# Designing a nanobody against an ABM domain-containing protein

The target is an ABM domain-containing protein from Pseudomonadota, possibly a single domain of it.

Target sequence: MFLLLAELNAAPSATREVENILKGLVEVARSESGNLAYAVHRQQESATAFVLYELYRDRAACNEHLASTPVQQALKRFEHLLAAPPRIVFCDTVAAAGVG

Starting nanobody (both chains numbered sequentially): EVQLVESGGGLVQPGGSLRLSCAASGRTSIIYAIGWFRQAPGQEREFVALIIWSDSRPDYSDSAKGRFTISRDNAKNTVYLQMNSLKPEDTGVYFCAAQRKPYGLFDYWGQGTQVTVSS

Predicted structure:
């Protein structure tokens, strides 16, 4: 499996808008056969920070998601809603339990 | 600045083949990946395939796997999409686009080339 782990830090005035966009991306992921899990989290110690856990069948499925129209639109909107560019880590799964 | 020009589109019968070309020019050193996208009338543009510029590593959409092959000619700064076993649902305008960063926007787009699969 292939993991995308992202940290997004919204500008203070944009936190609700960023959260709403991310909720919309969860719904997009529900229709993607290559997505195995998609979770949006708030960091407990930050009012503006989100952590995204995105698990894919493989790298190609992750790239298909990232290249999709809804995601490209969200990335464009984030350019002026986030306090800084997202921090993103890509990982190959070594072992897993409780996943599909 | 990167410029992209597609060619190789046309009319083909079901089961036929076409090879599309995407010629890149300008500051090609900034390219991370080149992707192919397609758009049928009344449909959203959809991802078909991409190739990582530095090592020619391909990724395919589910609809492209097994029928399409993306490749790169380093000497010509050209990316190819070989499309085999074409179906009427493959009909659309095919675009190539460049991405400067992994997971980033596709910022540079070609004008598109028409592919029509019909008897």
């Amino acid at each position: 499996m292939f993991l995308l782990l992202a940290e997004l830090n919204a500008a203070p005035s944009a936190t609700r808008e960023v959260e709403n966009i991310l909720k919309g991306l969860v719904e997009v992921a529900r229709s993607e056969s290559g997505n195995l899990a998609y979770a949006v989290h708030r960091q407990q110690e930050s009012a503006t920070a989100f952590v995204l856990y995105e698990l894919y069948r493989d790298r190609a499925a992750c790239n298909e998601h990232l290249a999709s129209t809804p995601v490209q639109q969200a990335l464009k909107r984030f350019e002026h809603l986030l306090a800084a560019p997202p921090r993103i880590v890509f990982c190959d799964t070594v072992a897993a339990a409780g996943v599909g | 600045e990167v410029q992209l020009v597609e060619s190789g589109g046309g009319l083909v019968q079901p089961g036929g083949s076409l090879r599309l070309s995407c010629a890149a020019s300008g500051r090609t050193s900034i390219i991370y990946a080149i992707g192919w996208f397609r758009q049928a009338p009344g449909q959203e543009r959809e991802f078909v395939a991409l190739i990582i510029w530095s090592d020619s590593r391909p990724d395919y959409s589910d609809s492209a796997k097994g029928r399409f092959t993306i490749s790169r000619d380093n000497a010509k700064n050209t990316v190819y999409l070989q499309m085999n076993s074409l179906k009427p649902e493959d009909t659309g305008v095919y675009f190539c686009a460049a991405q400067r960063k992994p997971y980033g926007l596709f910022d540079y787009w070609g004008q598109g080339t028409q592919v029509t699969v019909s008897s």

Every structure here is computed, and every effect on binding is a call based on the modelled interface, not a measurement.

## The CDR3 contacts

Step 1. Looking at Tyr103→Gly today. Predicted call: enhances binding. The binder's Tyr103 rests on a hydrophobic patch formed by target Leu66, Ile88 and Phe90, whereas glycine only grazes these residues and target Leu75. Less packing would normally be a cost, so the contacts do not explain the gain. The Gly103 variant becomes the template, the best design so far and the base for further mutations.

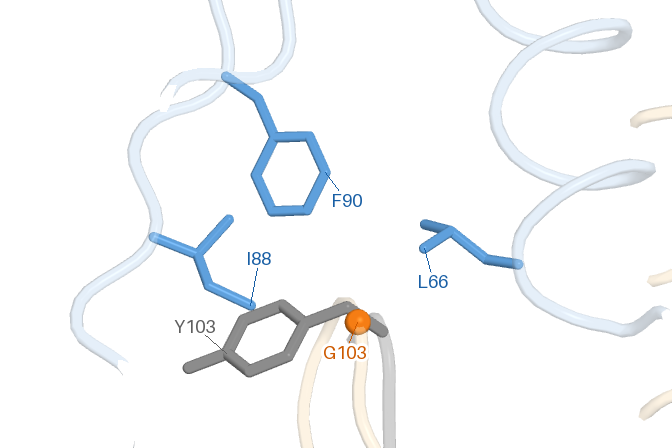
Tyr103→Gly beside target Leu66, Ile88 and Phe90, with the old side chain gray, the new one orange and target residues blue. Dashes in these pictures mark polar contacts in a single prediction; some don't hold up in repeat predictions, and the text doesn't count them.

Step 2. Predicted binding strength for the Phe106→Tyr variant seems about level with the template. Either ring lies against target Ala67, and the backbone keeps its hydrogen bond to target Gln72. The added hydroxyl appears to be tolerated without finding a partner. The template keeps Phe106.

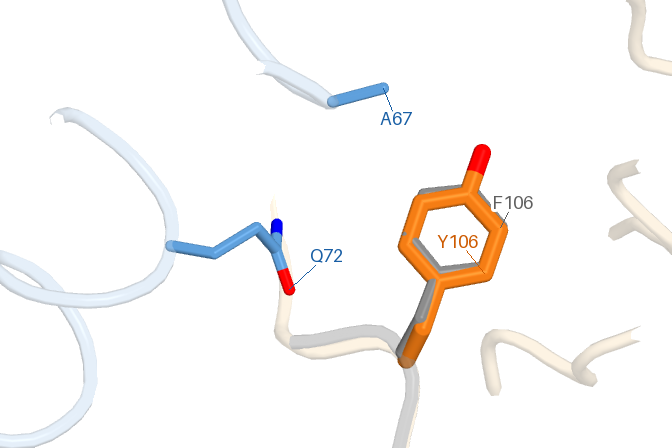
Phe106→Tyr with target Ala67 and Gln72.

Step 3. Entry for Gly104→Ile. Predicted outcome: a large loss of affinity. The binder's Gly104 hydrogen-bonds through its backbone to target Gln72, but with isoleucine the complex has no reliable placement. A branched side chain may crowd this spot or forbid a backbone shape that glycine allows. Gly104 stays.

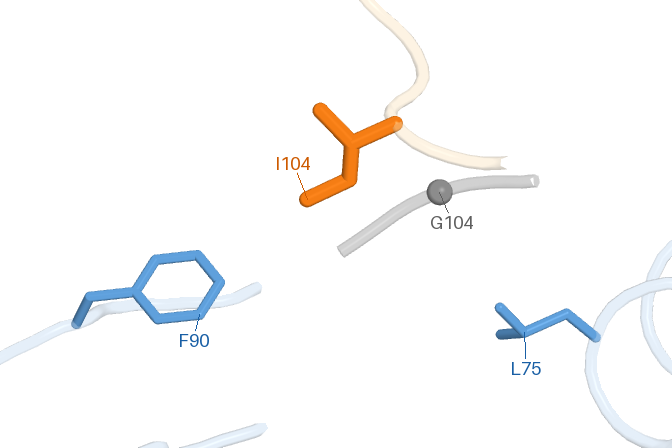
Gly104→Ile laid onto the template's pose, near target Leu75 and Phe90.

Step 4. Leu105→Gly probably impairs binding severely, going by the prediction. The binder's Leu105 lies along a target helix, against Gln72, Leu75 and Lys76. Without that side chain, no dependable binding arrangement emerges. This suggests that leucine is an anchor, covering both the target leucine and the nonpolar stems of its polar neighbors. It is retained.

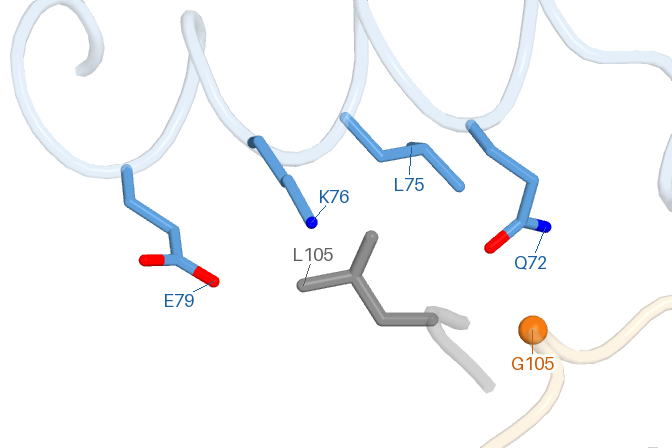
Leu105→Gly with target Gln72, Leu75, Lys76 and Glu79.

## CDR2 and CDR3 across the helical face

Step 5. Looking at Arg57→Lys/Leu105→Gln/Phe106→Tyr. Predicted call: reduces binding. The binder's Arg57 leans on target Arg59 despite their shared charge, while lysine hardly reaches it. Binder Gln105 still meets target Leu75 and Lys76, and trades the packing on Gln72 for a hydrogen bond to Glu79. Binder Tyr106 keeps the phenylalanine's contacts. The new polar bond may not repay the lost packing, though the cost cannot be assigned to one mutation. None is adopted.

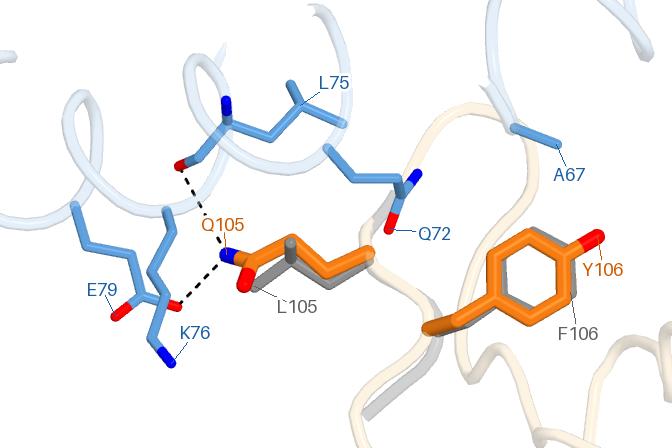
Leu105→Gln/Phe106→Tyr with target Ala67, Gln72, Leu75, Lys76 and Glu79.

Step 6. Predicted binding strength for the Asp59→Phe variant seems far lower than for the template. The binder's Asp59, in CDR2, forms a salt bridge with target Arg59, hydrogen-bonds to Asn63, and nestles against Arg59 and Ala60. Phenylalanine can supply neither polar interaction, and the variant's position on the target is uncertain. A compact acid likely suits this site, so Asp59 stays.

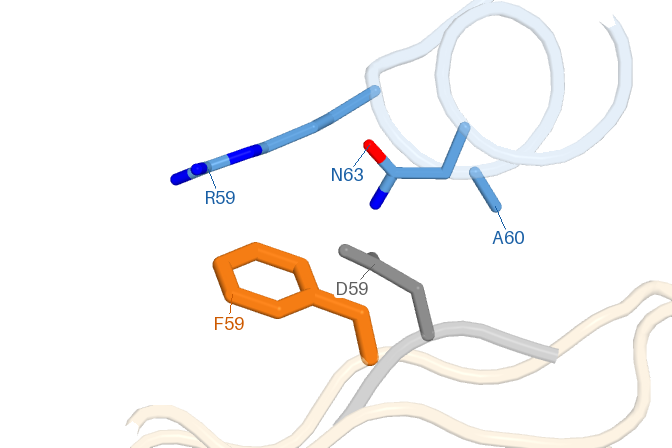
Asp59→Phe with target Arg59, Ala60 and Asn63.

Step 7. Entry for Pro102→Tyr. Predicted outcome: a steep drop in affinity. The binder's Pro102 sits against target Phe90, on a strand, whereas the tyrosine variant yields no trustworthy complex. Proline may both offer a small nonpolar surface and hold CDR3 in shape, a role that a larger, freer residue would not fill. Pro102 is kept.

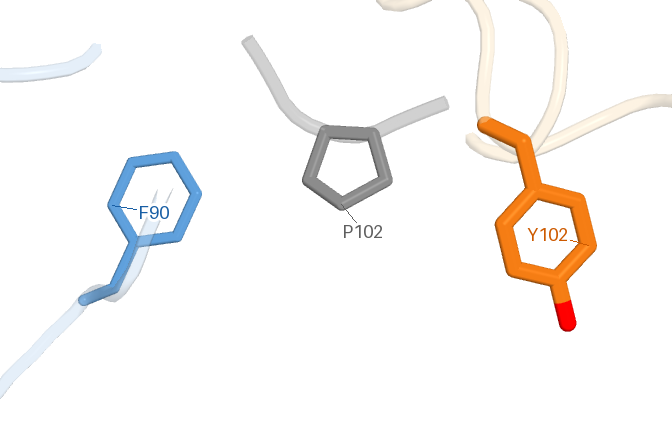
Pro102→Tyr laid onto the template's pose, beside target Phe90.

Step 8. Pro58→Ala/Gly103→Tyr/Phe106→Tyr is predicted to impair binding greatly. The binder's Pro58 makes a backbone hydrogen bond to target Arg59, which alanine merely brushes. The restored Tyr103 contacts target Asn63, Leu66 and Phe90, missing the Ile88 it reached in the starting design. Binder Tyr106 holds the usual contacts. A loosened CDR2 or a differently seated ring could contribute, but this step cannot separate them. The template stands.

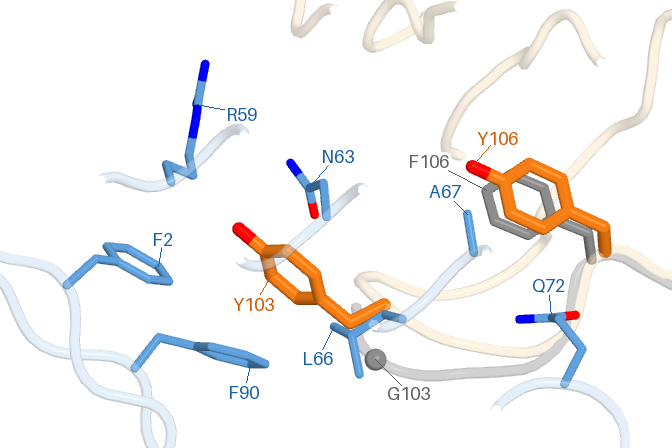
Gly103→Tyr/Phe106→Tyr with target Asn63, Leu66, Ala67, Gln72 and Phe90.

Step 9. Looking at Asp59→Tyr/Gly103→Ser/Gly104→Arg. Predicted call: sharply reduces binding. The variant cannot be placed with confidence, so its new contacts are unknown. It gives up the acid that pairs with target Arg59, puts a polar group by the hydrophobic patch, and replaces the glycine bonded to target Gln72. Single mutations at binder positions 59 and 104 already fare badly, so this says little about Ser103. All three are dropped.

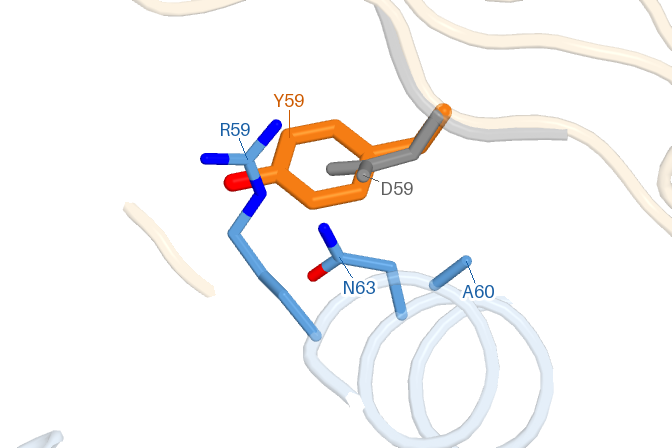
Asp59→Tyr laid onto the template's pose, with target Arg59, Ala60 and Asn63.

Step 10. Predicted binding strength for the Arg57→Lys/Pro58→Tyr/Gly103→Trp variant seems much lower than for the template. Binder Lys57 and Tyr58 preserve the old contacts with target Arg59. Tryptophan spreads over target Leu4, Leu8, Leu66, Leu75, Pro86 and Ile88, and packing on target Gln72 passes from binder Leu105 to Phe106. The bulky ring may nudge CDR3 aside, but the contacts give no clear cause. Covering more of the patch does not guarantee a better design, and the template is unchanged.

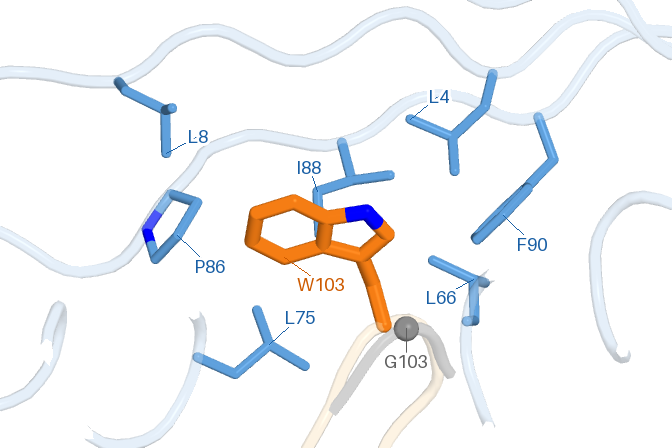
Gly103→Trp among target Leu4, Leu8, Leu66, Leu75, Pro86, Ile88 and Phe90.

Step 11. Entry for Leu50→Tyr. Predicted outcome: loss of affinity. The binder's Leu50, in CDR2, presses against target Asn63, and tyrosine does the same without adding a hydrogen bond. The contacts alone do not account for the loss, though leucine's shape may fit the space better. Leu50 stays.

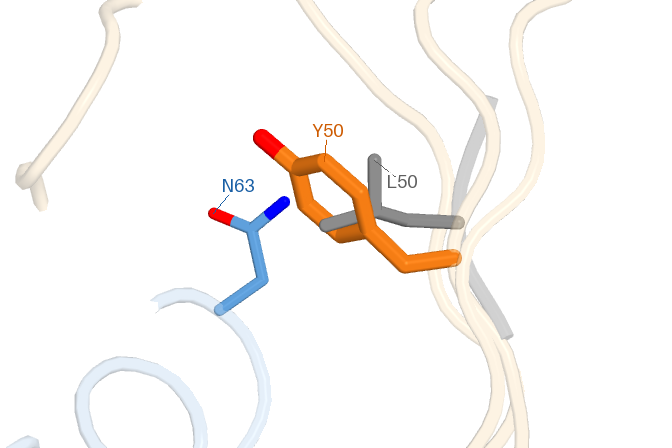
Leu50→Tyr beside target Asn63.

Step 12. Pro58→Arg/Asp59→Glu/Leu105→Thr probably impairs binding badly, according to the prediction. No convincing arrangement on the target remains. Arginine adds positive charge near target Arg59, glutamate keeps the acid but lengthens its reach, and threonine shortens the side chain that lies on target Leu75 and Lys76. Any of these could matter, so glutamate cannot be judged on its own. The template carries on without them.

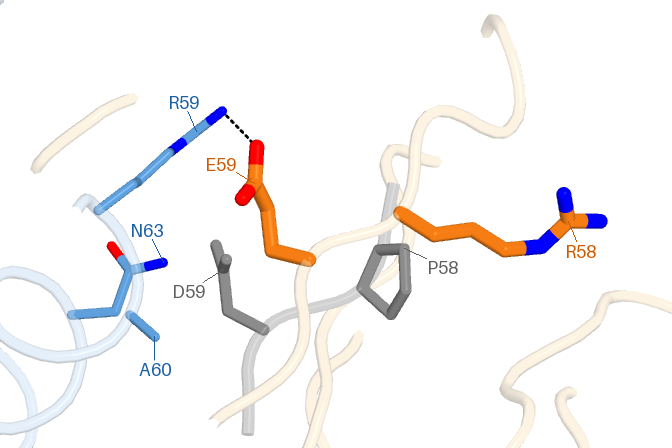
Pro58→Arg/Asp59→Glu with target Arg59, Ala60 and Asn63.

## The CDR3 contacts around target Gln72

Step 13. Looking at Leu105→Ser. Predicted call: strongly reduces binding. As with glycine here, the modelled complex is unreliable. Serine is short and polar, and presumably cannot span target Gln72, Leu75 and Lys76 as leucine does. Leu105 remains.

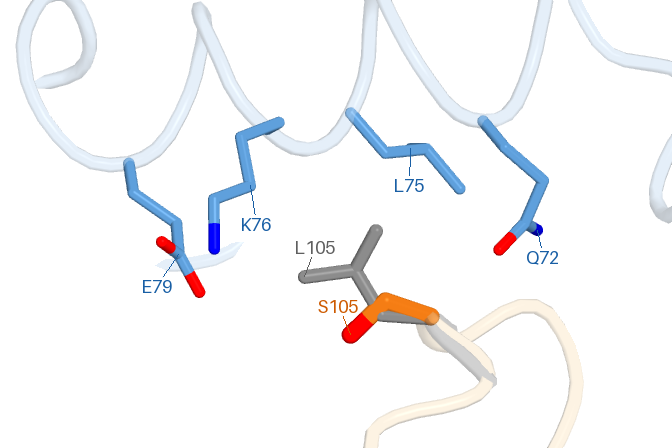
Leu105→Ser laid onto the template's pose, with target Gln72, Leu75, Lys76 and Glu79.

Step 14. Predicted binding strength for the Leu105→Tyr variant seems far below the template's. A large ring in place of the leucine on the target helix also leaves the binder's placement in doubt. Since both smaller and larger residues fare poorly, the site appears to select for size and shape. The glutamine of step 5, closer to leucine in size, at least stays seated. Leucine is kept.

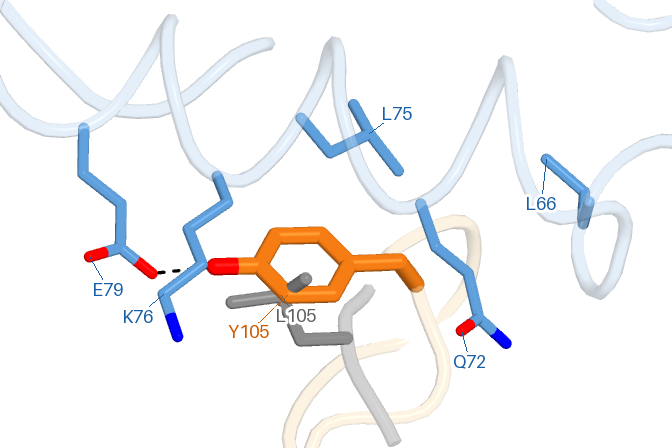
Leu105→Tyr with target Leu66, Gln72, Leu75, Lys76 and Glu79.

Step 15. Entry for Phe106→Ser. Predicted outcome: a major loss of affinity. The binder's Phe106 covers target Ala67 and bonds through its backbone to Gln72. Serine could in principle make the same backbone bond, yet no credible complex forms. The ring itself therefore seems important, perhaps for bracing the loop as well as for packing. The mutation is discarded.

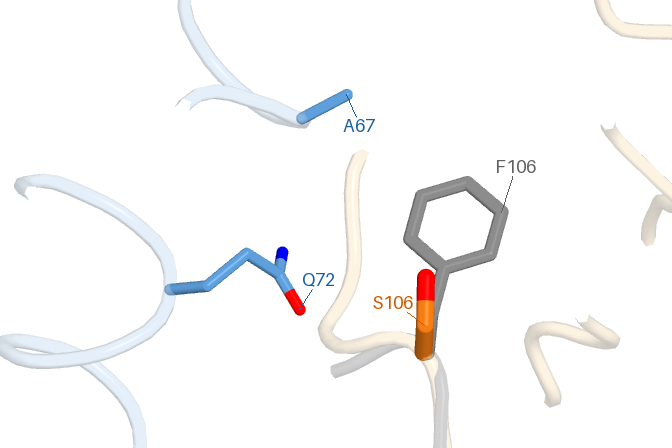
Phe106→Ser laid onto the template's pose, with target Ala67 and Gln72.

Step 16. Phe106→Leu is expected to impair binding heavily. Leucine keeps the Ala67 contact and the backbone bond, and also touches target Gln72. Meanwhile, binder Leu105 loses its packing on target Gln72 and gains Glu79, and binder Asp62 is no longer close to target Glu64. These shifts suggest a slightly reseated binder. With tyrosine tolerated and serine not, position 106 seems to need an aromatic ring, beyond simple hydrophobicity. Phe106 stays.

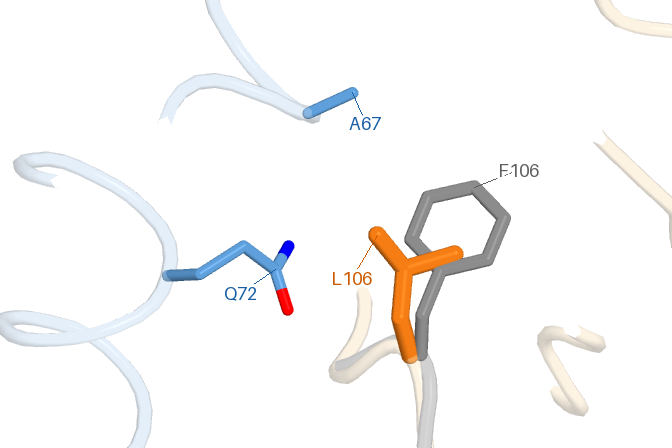
Phe106→Leu with target Ala67 and Gln72.

## The hydrophobic patch and target Asn63

Step 17. Looking at Gln99→Leu/Gly103→Tyr/Phe106→Tyr. Predicted call: enhances binding. Binder position 99, in CDR3, has no lasting target contact as either residue. Where Gly103 only skims the patch, Tyr103 now settles onto target Leu4, Leu66, Leu75, Pro86, Ile88 and Phe90, a nonpolar surface well suited to a ring. Binder Tyr106 keeps the contacts with target Ala67 and Gln72.

The same two tyrosines appear in step 8, there with Ala58 and Gln99, so their value evidently depends on the surrounding binder residues. Leu99 may help shape the loop so that Tyr103 seats more fully, but it is never tested alone. All three mutations enter the new template.

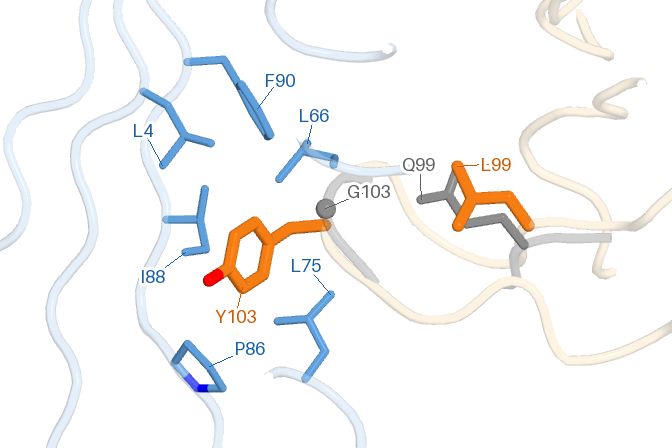
Gln99→Leu/Gly103→Tyr with target Leu4, Leu66, Leu75, Pro86, Ile88 and Phe90.

Step 18. Predicted binding strength for the Leu50→Val variant seems lower than for the new template. Valine still touches target Asn63, and binder Lys65 gains a salt bridge with target Asp58. However, packing is lost between binder Glu44 and target Thr69, binder Ser61 and target Glu64, and binder Tyr103 and target Phe90. The shorter side chain may let the binder tilt. Together with step 11, this points to leucine as the best fit of those tried, and it stays.

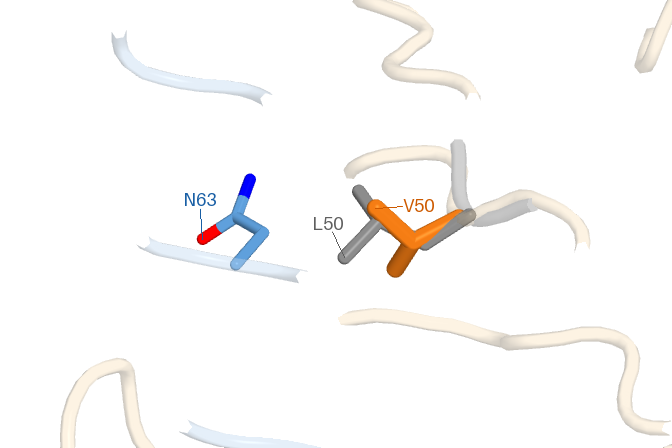
Leu50→Val beside target Asn63.

## The whole interface

The best design is the template from step 17. Its interface is confidently modelled, and it is predicted to bind far better than the start. Because position 103 returns to tyrosine, the net change is just Gln99→Leu/Phe106→Tyr.

Final sequence: EVQLVESGGGLVQPGGSLRLSCAASGRTSIIYAIGWFRQAPGQEREFVALIIWSDSRPDYSDSAKGRFTISRDNAKNTVYLQMNSLKPEDTGVYFCAALRKPYGLYDYWGQGTQVTVSS

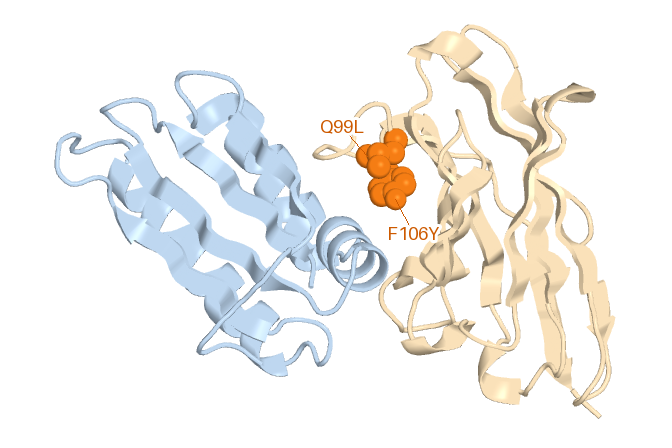
The final complex, with the target pale blue, the binder pale orange and the side chains that differ from the start as orange spheres.

In CDR3, the predictions favor proline at 102 against target Phe90, glycine at 104 bonding to Gln72, leucine at 105 along Gln72, Leu75 and Lys76, and phenylalanine or tyrosine at 106 over Ala67. Binder position 103 depends on context. Glycine beats tyrosine in the starting loop, but tyrosine covers the target's hydrophobic patch in the best design, accompanied by Leu99 and Tyr106.

In CDR2, they favor aspartate at 59 for target Arg59 and Asn63, and leucine at 50 against Asn63. Binder Arg57 and Pro58 are changed only in combinations, all predicted to weaken binding, so keeping them is the cautious choice. The framework adds untested support, with binder Phe37 and Phe47 on target Ala67, Glu44 and Arg45 at target Thr69, and Asp62 in a salt bridge with target Arg57.

The predictions argue against bulk at binder positions 102 and 104, a ring in place of Asp59, a much smaller or larger residue at 105, resizing Leu50, and removing the ring at 106. They favor preserving these close fits, since an extra hydrogen bond, salt bridge or patch of packing can accompany weaker modelled binding when other contacts slip.